# Lecture Notes: Designing an Antibody Interface on an AbiEii/AbiGii Toxin Family Protein

The target is a nucleotidyl transferase AbiEii/AbiGii toxin family protein from Thermodesulfobacteriota. The binder is an antibody Fv, a heavy-chain and a light-chain variable domain. Everything here is computed: no design was made or tested in a laboratory, and all statements about structure and binding are predictions.

Target: MSGEAVIHIDILSDAQKKVLPALGKALANTDFYLAGGTALALQVGHRQSMDFDWFIPKLGDPEILFNRLKSLDIVFEIQSISFETVYLSIGTIQMSFIGYEYPMLQPKVLWTEFGVHLAGMNDIACMKLSAIASRGSRKDFF

Starting design: VH: QVKLVESGGGVVQPGRSLRLSCEASGFNYKLLLAHWVRQAPGKGLEWVAVIILSLGIKYYADSVKGRFTISRDNSKNTVFMQMDSLRAEDTAVYYCHRASFREDKMVDYWGQGTLVTVSS VL: DIQMTQSPSTLSASVGDRVTITCRASQFIGFNLAWYQQKPGKAPKLLIYKASILDSGVPSRFSGSGSETHFTLTISSLQPDDVATYYCQETKSYPWTFGQGTKVEIK

Computed backbone of the complex, before any changes:
Amino acid sequence: MSGEAVIHIDILSDAQKKVLPALGKALANTDFYLAGGTALALQVGHRQSMDFDWFIPKLGDPEILFNRLKSLDIVFEIQSISFETVYLSIGTIQMSFIGYEYPMLQPKVLWTEFGVHLAGMNDIACMKLSAIASRGSRKDFF
Amino acid sequence: QVKLVESGGGVVQPGRSLRLSCEASGFNYKLLLAHWVRQAPGKGLEWVAVIILSLGIKYYADSVKGRFTISRDNSKNTVFMQMDSLRAEDTAVYYCHRASFREDKMVDYWGQGTLVTVSS
Amino acid sequence: DIQMTQSPSTLSASVGDRVTITCRASQFIGFNLAWYQQKPGKAPKLLIYKASILDSGVPSRFSGSGSETHFTLTISSLQPDDVATYYCQETKSYPWTFGQGTKVEIK
Repeated sequence: MSGEAVIHIDILSDAQKKVLPALGKALANTDFYLAGGTALALQVGHRQSMDFDWFIPKLGDPEILFNRLKSLDIVFEIQSISFETVYLSIGTIQMSFIGYEYPMLQPKVLWTEFGVHLAGMNDIACMKLSAIASRGSRKDFF
Repeated sequence: QVKLVESGGGVVQPGRSLRLSCEASGFNYKLLLAHWVRQAPGKGLEWVAVIILSLGIKYYADSVKGRFTISRDNSKNTVFMQMDSLRAEDTAVYYCHRASFREDKMVDYWGQGTLVTVSS
Repeated sequence: DIQMTQSPSTLSASVGDRVTITCRASQFIGFNLAWYQQKPGKAPKLLIYKASILDSGVPSRFSGSGSETHFTLTISSLQPDDVATYYCQETKSYPWTFGQGTKVEIK
């Protein structure tokens, strides 16, 4: 077997599936990648997952992200803007865009249908452990 | 060199209006966010409103929604707050708070505040 | 609607003491927390953002830690210049919310 990951798109709602084509185009040719619980669920298929959590080494000026979304006529509602962090929603879908400068342990997984990358499962686990160590309790990255 | 100056505070009766201004000067880079934060006499800080300066997108605290309107004039580096239907509980020092993100760090500035007193 | 609860309300300590202020969020906020210092008659001053990142020019005796719902601000060795009121603020979701404040005094 090649060891290629199977993408379990069935863990997503119809609403999430509808936003992915335009969102994939908006994030194309960027260093953004999907991580968190949805990236894990897409690779494992173990549960439904409702949010998209996007990561990039440096987010920088959030206006760049906003202009990419607007150029594709994507309507969004901002929930918060802070240093290296944007929370927004598209329709009912919650999303985060987070600067995360730590290097990846393994290659990202390309999700060819939408032209986006997912963090590898070891990296999702490390990101989860880092959050737990910081606060002393479990977090909802799964 | 850089500064934020609030103006427009004063004493008014309940139900009246005031317009606050916050002028930014001495900045050689784009400011991204402008907030209004208020502090009633002897009390803590309360977040009031934000505007994303490039987009004109706005959000408000529930306590002021429908009565206060934040706006901007980017050509003058100025942010405004129109305060209508003022109530006694709106009595506070109002601070202009501006933020930007540069070179991997937050850039954060506050004005000195302007006092609004709502009393009969 | 995220509520932020600080403790203690007032804290008295001696110069050189380690001082710890806590802040609890009513919802998970990740690392989206800032700490401000305010002296009487002055505007607030940012100390820490993203729970643990020191703002430029803030003395290294200040540190922040925590995530999700439980956060601390620590002053490792209290100085006279640190007499002030300290506020936490969540930055997860508009409308943002401040804690009630902690007044730090020297005995």

Residues are numbered sequentially along each chain, not by an antibody scheme.

The modelled site on the target has three parts: a helix carrying P62, E63, F66 and K70; a strand running from E77 to S82; and the loop residues F83 and E84 that follow it. The heavy chain covers the helix and reaches the strand. Its K30 forms salt bridges with target D61 and E63, S54 hydrogen-bonds to E63, L55 packs against F66 and K70, and F101 sits among P62, I81, S82 and F83. The light chain runs along the strand, where T91, Y94 and W96 hydrogen-bond to Q79 or S80. Light-chain Y49, K50 and I53 gather around F83, and N32 meets Y87.

In each round, substitutions are made on the template, the best design so far, and the result is compared with it.

## 1. Heavy-chain L33->Y and Y59->A, light-chain Y94->T

This triple substitution is predicted to destabilize the complex severely, so the starting design remains the template. In the template, heavy-chain L33 packs on target I81, and heavy-chain Y59 packs on I78 while its side chain hydrogen-bonds to that residue's backbone. Light-chain Y94 pairs backbone to backbone with Q79 and covers Q79 and S80. The variant has no reliable modelled pose, so its new contacts can't be read. Two of the changes remove large aromatic side chains, which probably costs packing along the strand, but the three effects can't be separated.

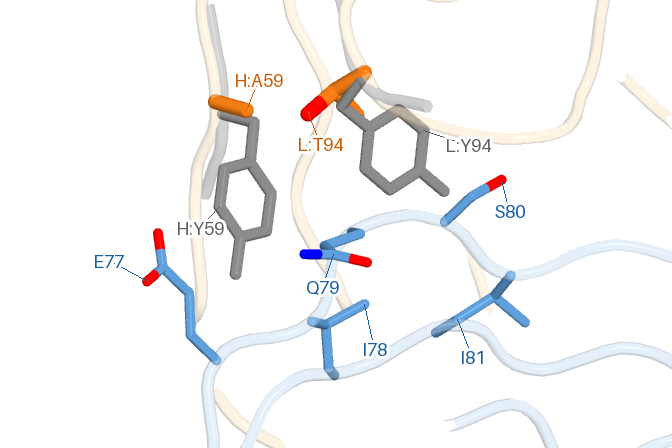
Light-chain Y94->T and heavy-chain Y59->A near target E77, I78, Q79, S80 and I81, with the old side chains in gray, the new ones in orange and the target in blue. Here and below, any dashes link polar atoms that lie close in one sampled model; the text goes by what most predictions agree on, which may be fewer bonds.

## 2. Light-chain I53->Y

Computed binding is essentially unchanged, and the template stays as it was. I53, in CDR-L2, packs on target F83, and tyrosine does the same. Elsewhere, heavy-chain K30 loses its salt bridge with D61, and light-chain K50 loses its contacts with F83 and T85. A plausible reading is that the tyrosine ring's added contact area offsets those losses.

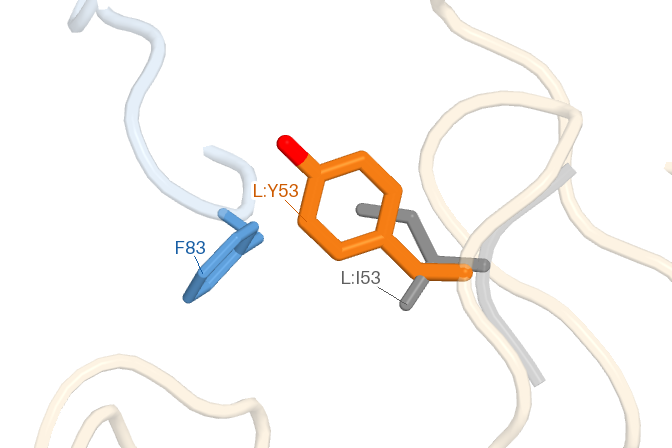
Light-chain I53->Y beside target F83.

## 3. Light-chain I53->P

Proline at the same position also leaves predicted affinity about level, and the template is kept. This time the contact with target F83 disappears, because P53 has no steady partner on the target. Light-chain K50 also stops packing on F83, and heavy-chain S54 loses its hydrogen bond to E63, while light-chain F31 gains packing on A131. Since position 53 can lose its contact at no clear cost, it probably contributes little to the predicted binding.

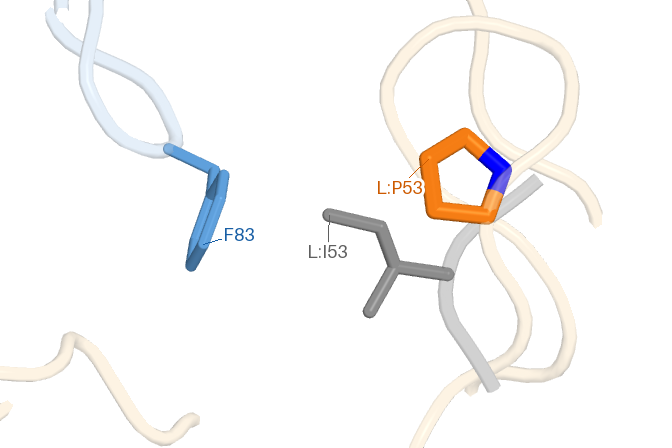
Light-chain I53->P beside target F83.

## 4. Heavy-chain L33->H and L55->V, light-chain S93->A

The variant ranks far worse in the predictions, and the template doesn't change. Heavy-chain L33 had packed on target I81 and L55 on F66 and K70, while light-chain S93 only grazed Q79 and S80. Again there is no trustworthy pose for the variant. Histidine is more polar than leucine and valine is shorter, so weaker hydrophobic packing is a reasonable suspicion, though the round can't say which substitution matters most.

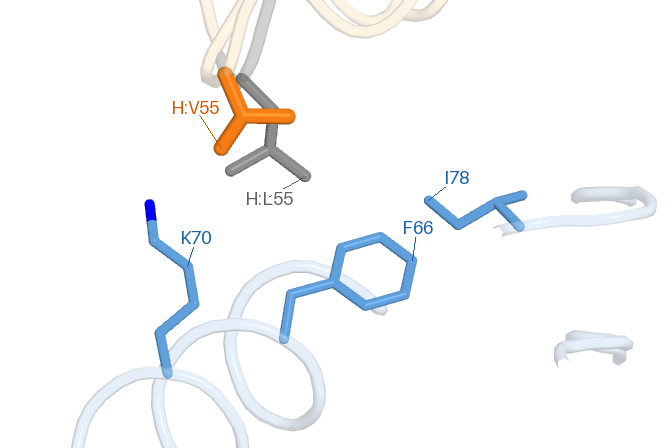
Heavy-chain L55->V near target F66, K70 and I78.

## 5. Light-chain N32->H

This single substitution underperforms the template in silico by a wide margin and is not carried forward. Asparagine 32, in CDR-L1, hydrogen-bonds to target Y87 and packs against it. Histidine keeps both interactions and even adds a hydrogen bond to S82 and packing on T85. The losses lie around it: heavy-chain K30 no longer pairs with D61, light-chain K50 no longer bonds to T85, and light-chain W96 no longer bonds to S80. The bulkier ring may fit only by disturbing its neighbours, a reminder that more contacts at one residue need not mean a better interface.

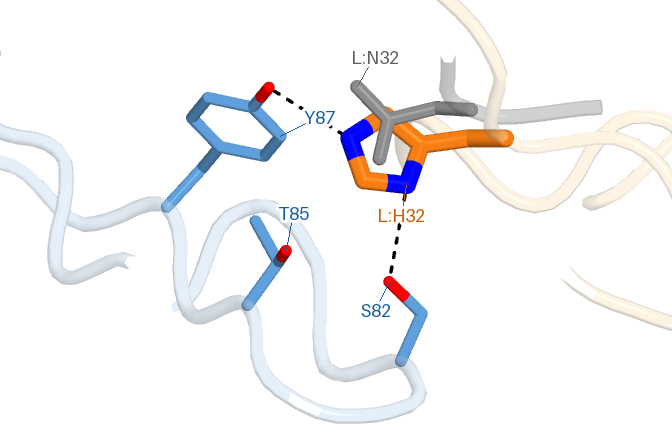
Light-chain N32->H near target S82, T85 and Y87.

## 6. Heavy-chain M106->V

Predicted affinity falls sharply, and the template stands. M106, in CDR-H3, lies against target F83. No dependable pose is available for the valine variant, so its contacts are unknown. Valine is still hydrophobic but shorter than methionine, so the likeliest loss is reach toward F83.

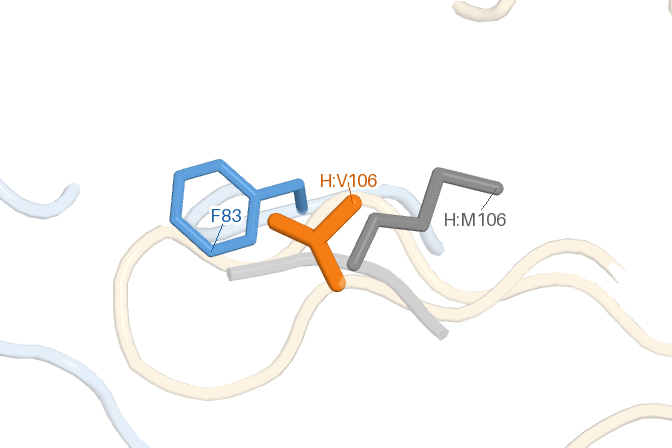
Heavy-chain M106->V beside target F83.

## 7. Light-chain G30->R

Here computed binding goes up, and this design becomes the new template. Glycine 30, in CDR-L1, has no side chain and no steady contact with the target. Arginine forms a salt bridge with target D53, packs on Y87 and hydrogen-bonds to S96. The gain plausibly comes from placing a long, positively charged side chain near an acidic residue that the starting design left unpaired.

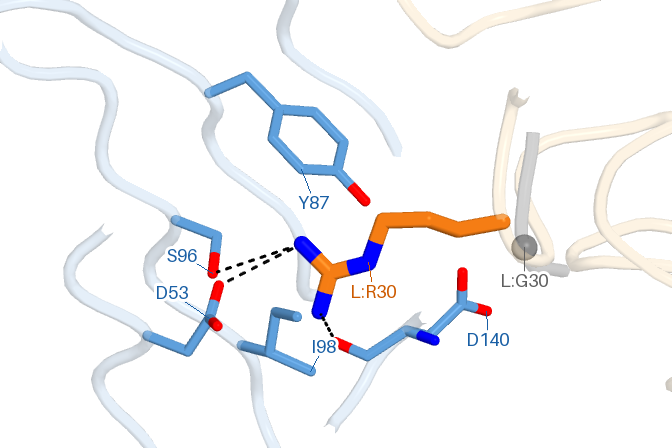
Light-chain G30->R near target D53, Y87, S96, I98 and D140.

## 8. Light-chain K50->W

The new template, now with light-chain R30, far outranks this variant in the predictions, so K50 is retained. In this template K50 makes only light contact with target F83, E84, T85 and R135. Tryptophan packs firmly on F83 and E84, and neighbouring N32 gains hydrogen bonds to S82 and T85. In exchange, light-chain R30 loses its salt bridge with D53, heavy-chain K30 loses the one with E63, and N32 no longer packs on Y87. The large ring probably gains its local packing by shifting the surrounding contacts.

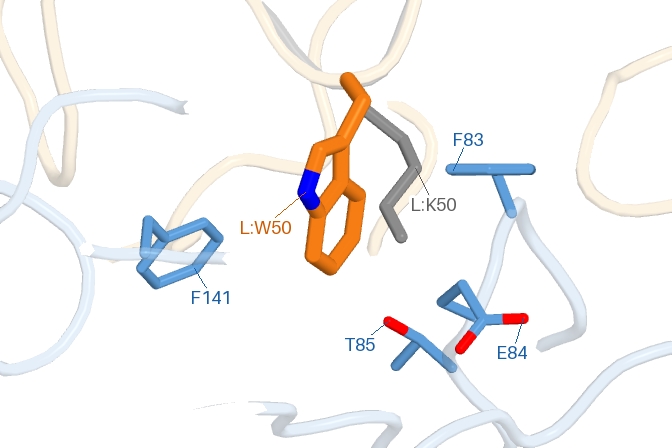
Light-chain K50->W near target F83, E84, T85 and F141.

## 9. Heavy-chain M106->L, light-chain F28->Y and R30->H

Taken together, these substitutions leave the predicted ranking about where it was, and the template is unchanged. Heavy-chain L106 packs on target F83 just as methionine did, which fits their similar size and hydrophobicity. Light-chain position 28 has no steady target contact before or after. At light-chain position 30, histidine merely grazes Y87, giving up the arginine's salt bridge with D53 and hydrogen bond to S96. The contacts don't explain why that loss goes unpunished, and a benefit from another substitution could be masking it.

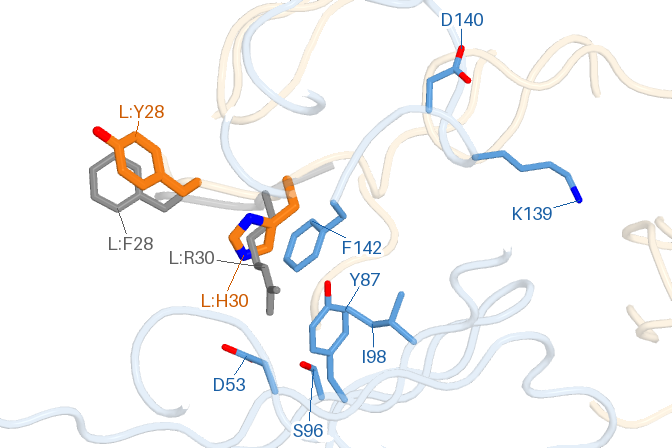
Light-chain R30->H and F28->Y near target D53, Y87, S96, I98, K139, D140 and F142.

## 10. Light-chain F31->L

Computed binding holds steady, and F31 remains in the template. This CDR-L1 phenylalanine packs on target I98 and R135, whereas leucine finds no steady contact. Light-chain K50 picks up a hydrogen bond to S82, which may offset the missing aromatic packing.

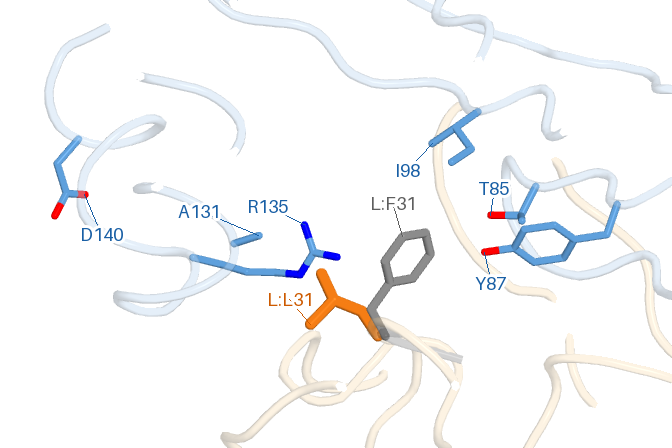
Light-chain F31->L near target T85, Y87, I98, A131, R135 and D140.

## 11. Heavy-chain I57->Q, light-chain N32->D and Y94->F

The combination is predicted to stabilize the complex, and it becomes the template. Heavy-chain I57 had only brushed target I78. The glutamine side chain hydrogen-bonds to the backbones of F76 and I78 and packs on E77, a sensible role for a polar side chain beside a strand. Light-chain D32 keeps the hydrogen bond and packing that N32 had with Y87. Light-chain F94 keeps the backbone pairing with Q79 and the packing on Q79 and S80, but gives up the tyrosine side chain's hydrogen bond to the backbone of I81.

Around them, heavy-chain L32 gains packing on I81 and L55 gains packing on F76 and I78, while heavy-chain K30 loses its salt bridge with E63 and D104 its packing on K58. The improvement belongs to the set, since no round isolates its members.

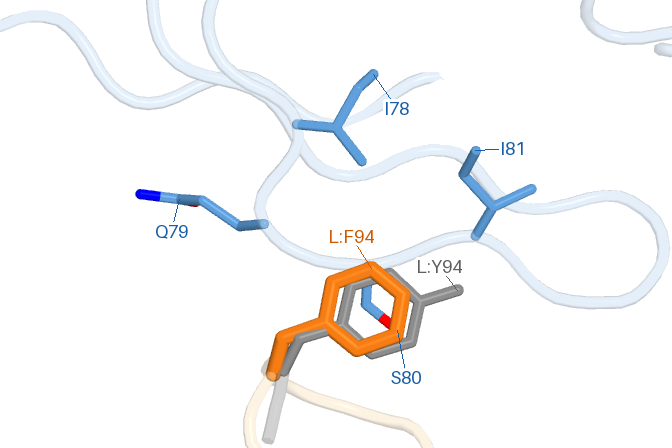
Light-chain Y94->F near target I78, Q79, S80 and I81.

## 12. Light-chain F31->T

Predicted affinity barely moves, and the template keeps F31. In this template the phenylalanine packs on target R138, and threonine has no steady contact. As with leucine at this position, losing the aromatic ring makes little difference, which suggests a peripheral role.

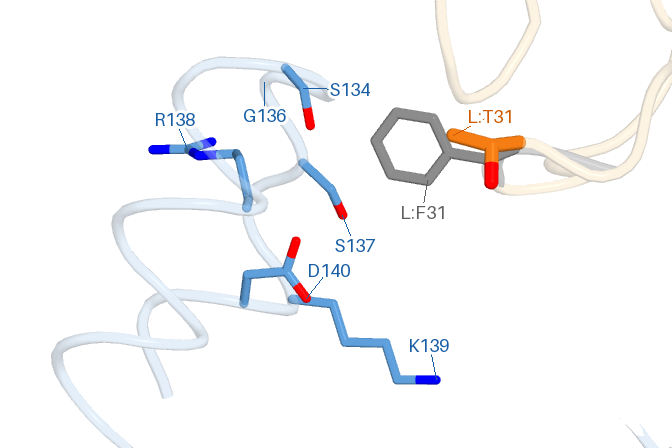
Light-chain F31->T near target S134, G136, S137, R138, K139 and D140.

## 13. Light-chain I53->F

The variant performs on a par with the template in silico, so I53 stays. Isoleucine and phenylalanine both pack on target F83. One hydrophobic side chain simply replaces another here, which fits the flat result.

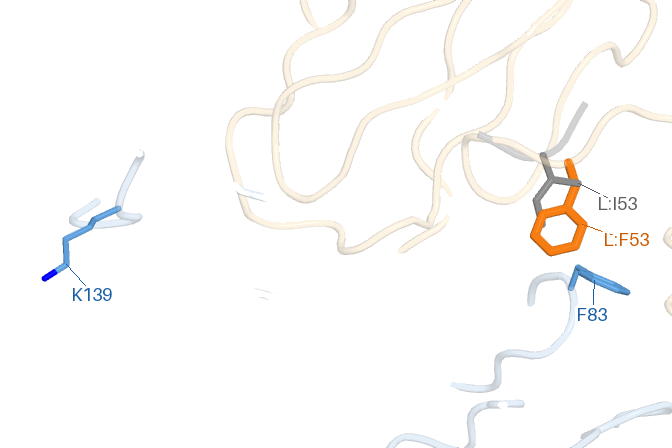
Light-chain I53->F near target F83 and K139.

## 14. Heavy-chain L55->F and M106->D, light-chain S93->Y

This set ranks worse than the template, a plain drop, and is not adopted. Heavy-chain L55 had packed on target F66, K70, F76 and I78, but phenylalanine keeps only F66 and K70. Position 106 grazes F83 either way, and light-chain Y93 gains packing on Q79 and Y87.

Heavy-chain K30 regains salt bridges with D61 and E63, yet L32 loses I81, Q57 loses its bond to the backbone of F76, and F101 loses P62. The lost hydrophobic packing may outweigh the regained charge pairs, though the separate contributions remain unknown.

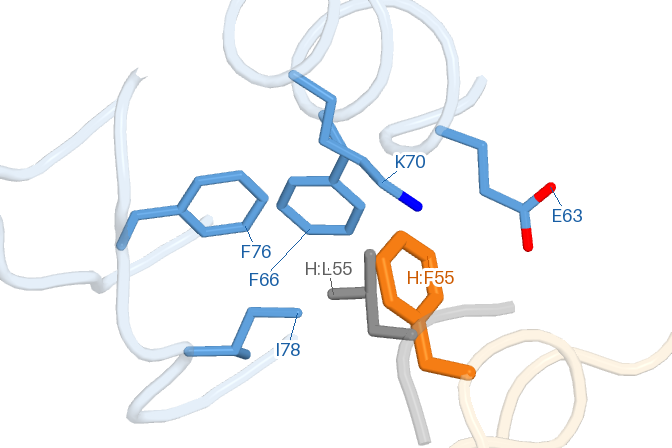
Heavy-chain L55->F near target E63, F66, K70, F76 and I78.

## 15. Heavy-chain E103->D

Computed binding stays about the same, and the template is retained. E103, in CDR-H3, barely reaches target E84, and the shorter aspartate has no steady contact. Both side chains are acidic, as is E84, so there was probably little attraction to lose. Heavy-chain Q57 gains packing on I78 without visible benefit.

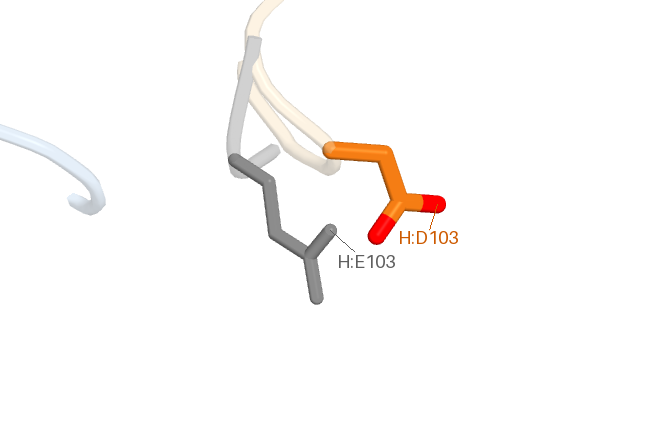
Heavy-chain E103->D, with no target residue close enough to be drawn.

## The final design

The best design overall is the template set in round 11. It carries heavy-chain I57->Q and light-chain G30->R, N32->D and Y94->F, and it is predicted to bind better than the starting design.

Final design: VH: QVKLVESGGGVVQPGRSLRLSCEASGFNYKLLLAHWVRQAPGKGLEWVAVIILSLGQKYYADSVKGRFTISRDNSKNTVFMQMDSLRAEDTAVYYCHRASFREDKMVDYWGQGTLVTVSS VL: DIQMTQSPSTLSASVGDRVTITCRASQFIRFDLAWYQQKPGKAPKLLIYKASILDSGVPSRFSGSGSETHFTLTISSLQPDDVATYYCQETKSFPWTFGQGTKVEIK

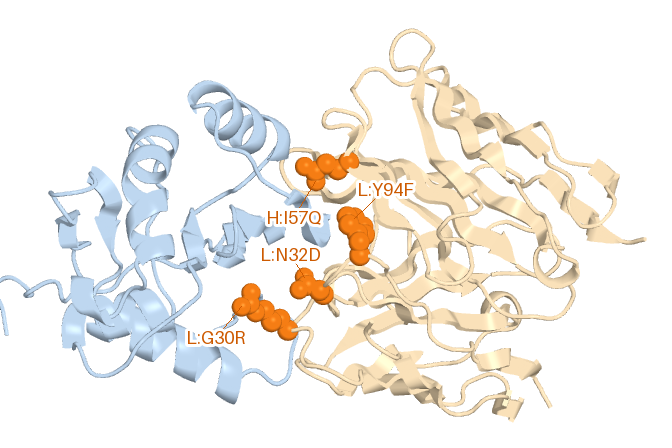
The whole final complex, with the target in pale blue, the binder in pale orange and the side chains that differ from the start as orange spheres.

## What this target wants from a binder

The predictions favor a hydrophobic heavy-chain surface over the helix and strand. Leucine at 33 and 55 faces I81 and the F66/K70 patch, and every replacement tried there came in a losing set, although never alone. At heavy-chain 106, medium-length hydrophobic side chains look best: valine alone is strongly disfavored, while leucine is tolerated in a mixed set. Glutamine at heavy-chain 57 is a promising way to engage the strand's backbone, with the credit shared among three substitutions.

On the light chain, arginine at 30 is favored beside D53, though the neutral result with histidine in a mixed set leaves its exact value uncertain. Position 32 suits a compact polar residue facing Y87: asparagine and aspartate both appear in templates, while histidine is strongly disfavored. Lysine at 50 should not give way to tryptophan. At 94, an aromatic side chain looks preferable to threonine, again from combined changes only.

Light-chain 31 and 53 and heavy-chain 103 tolerate what was tried, so they offer freedom more than gain. Above all, the predictions warn against bulk that improves one contact while unsettling its neighbours.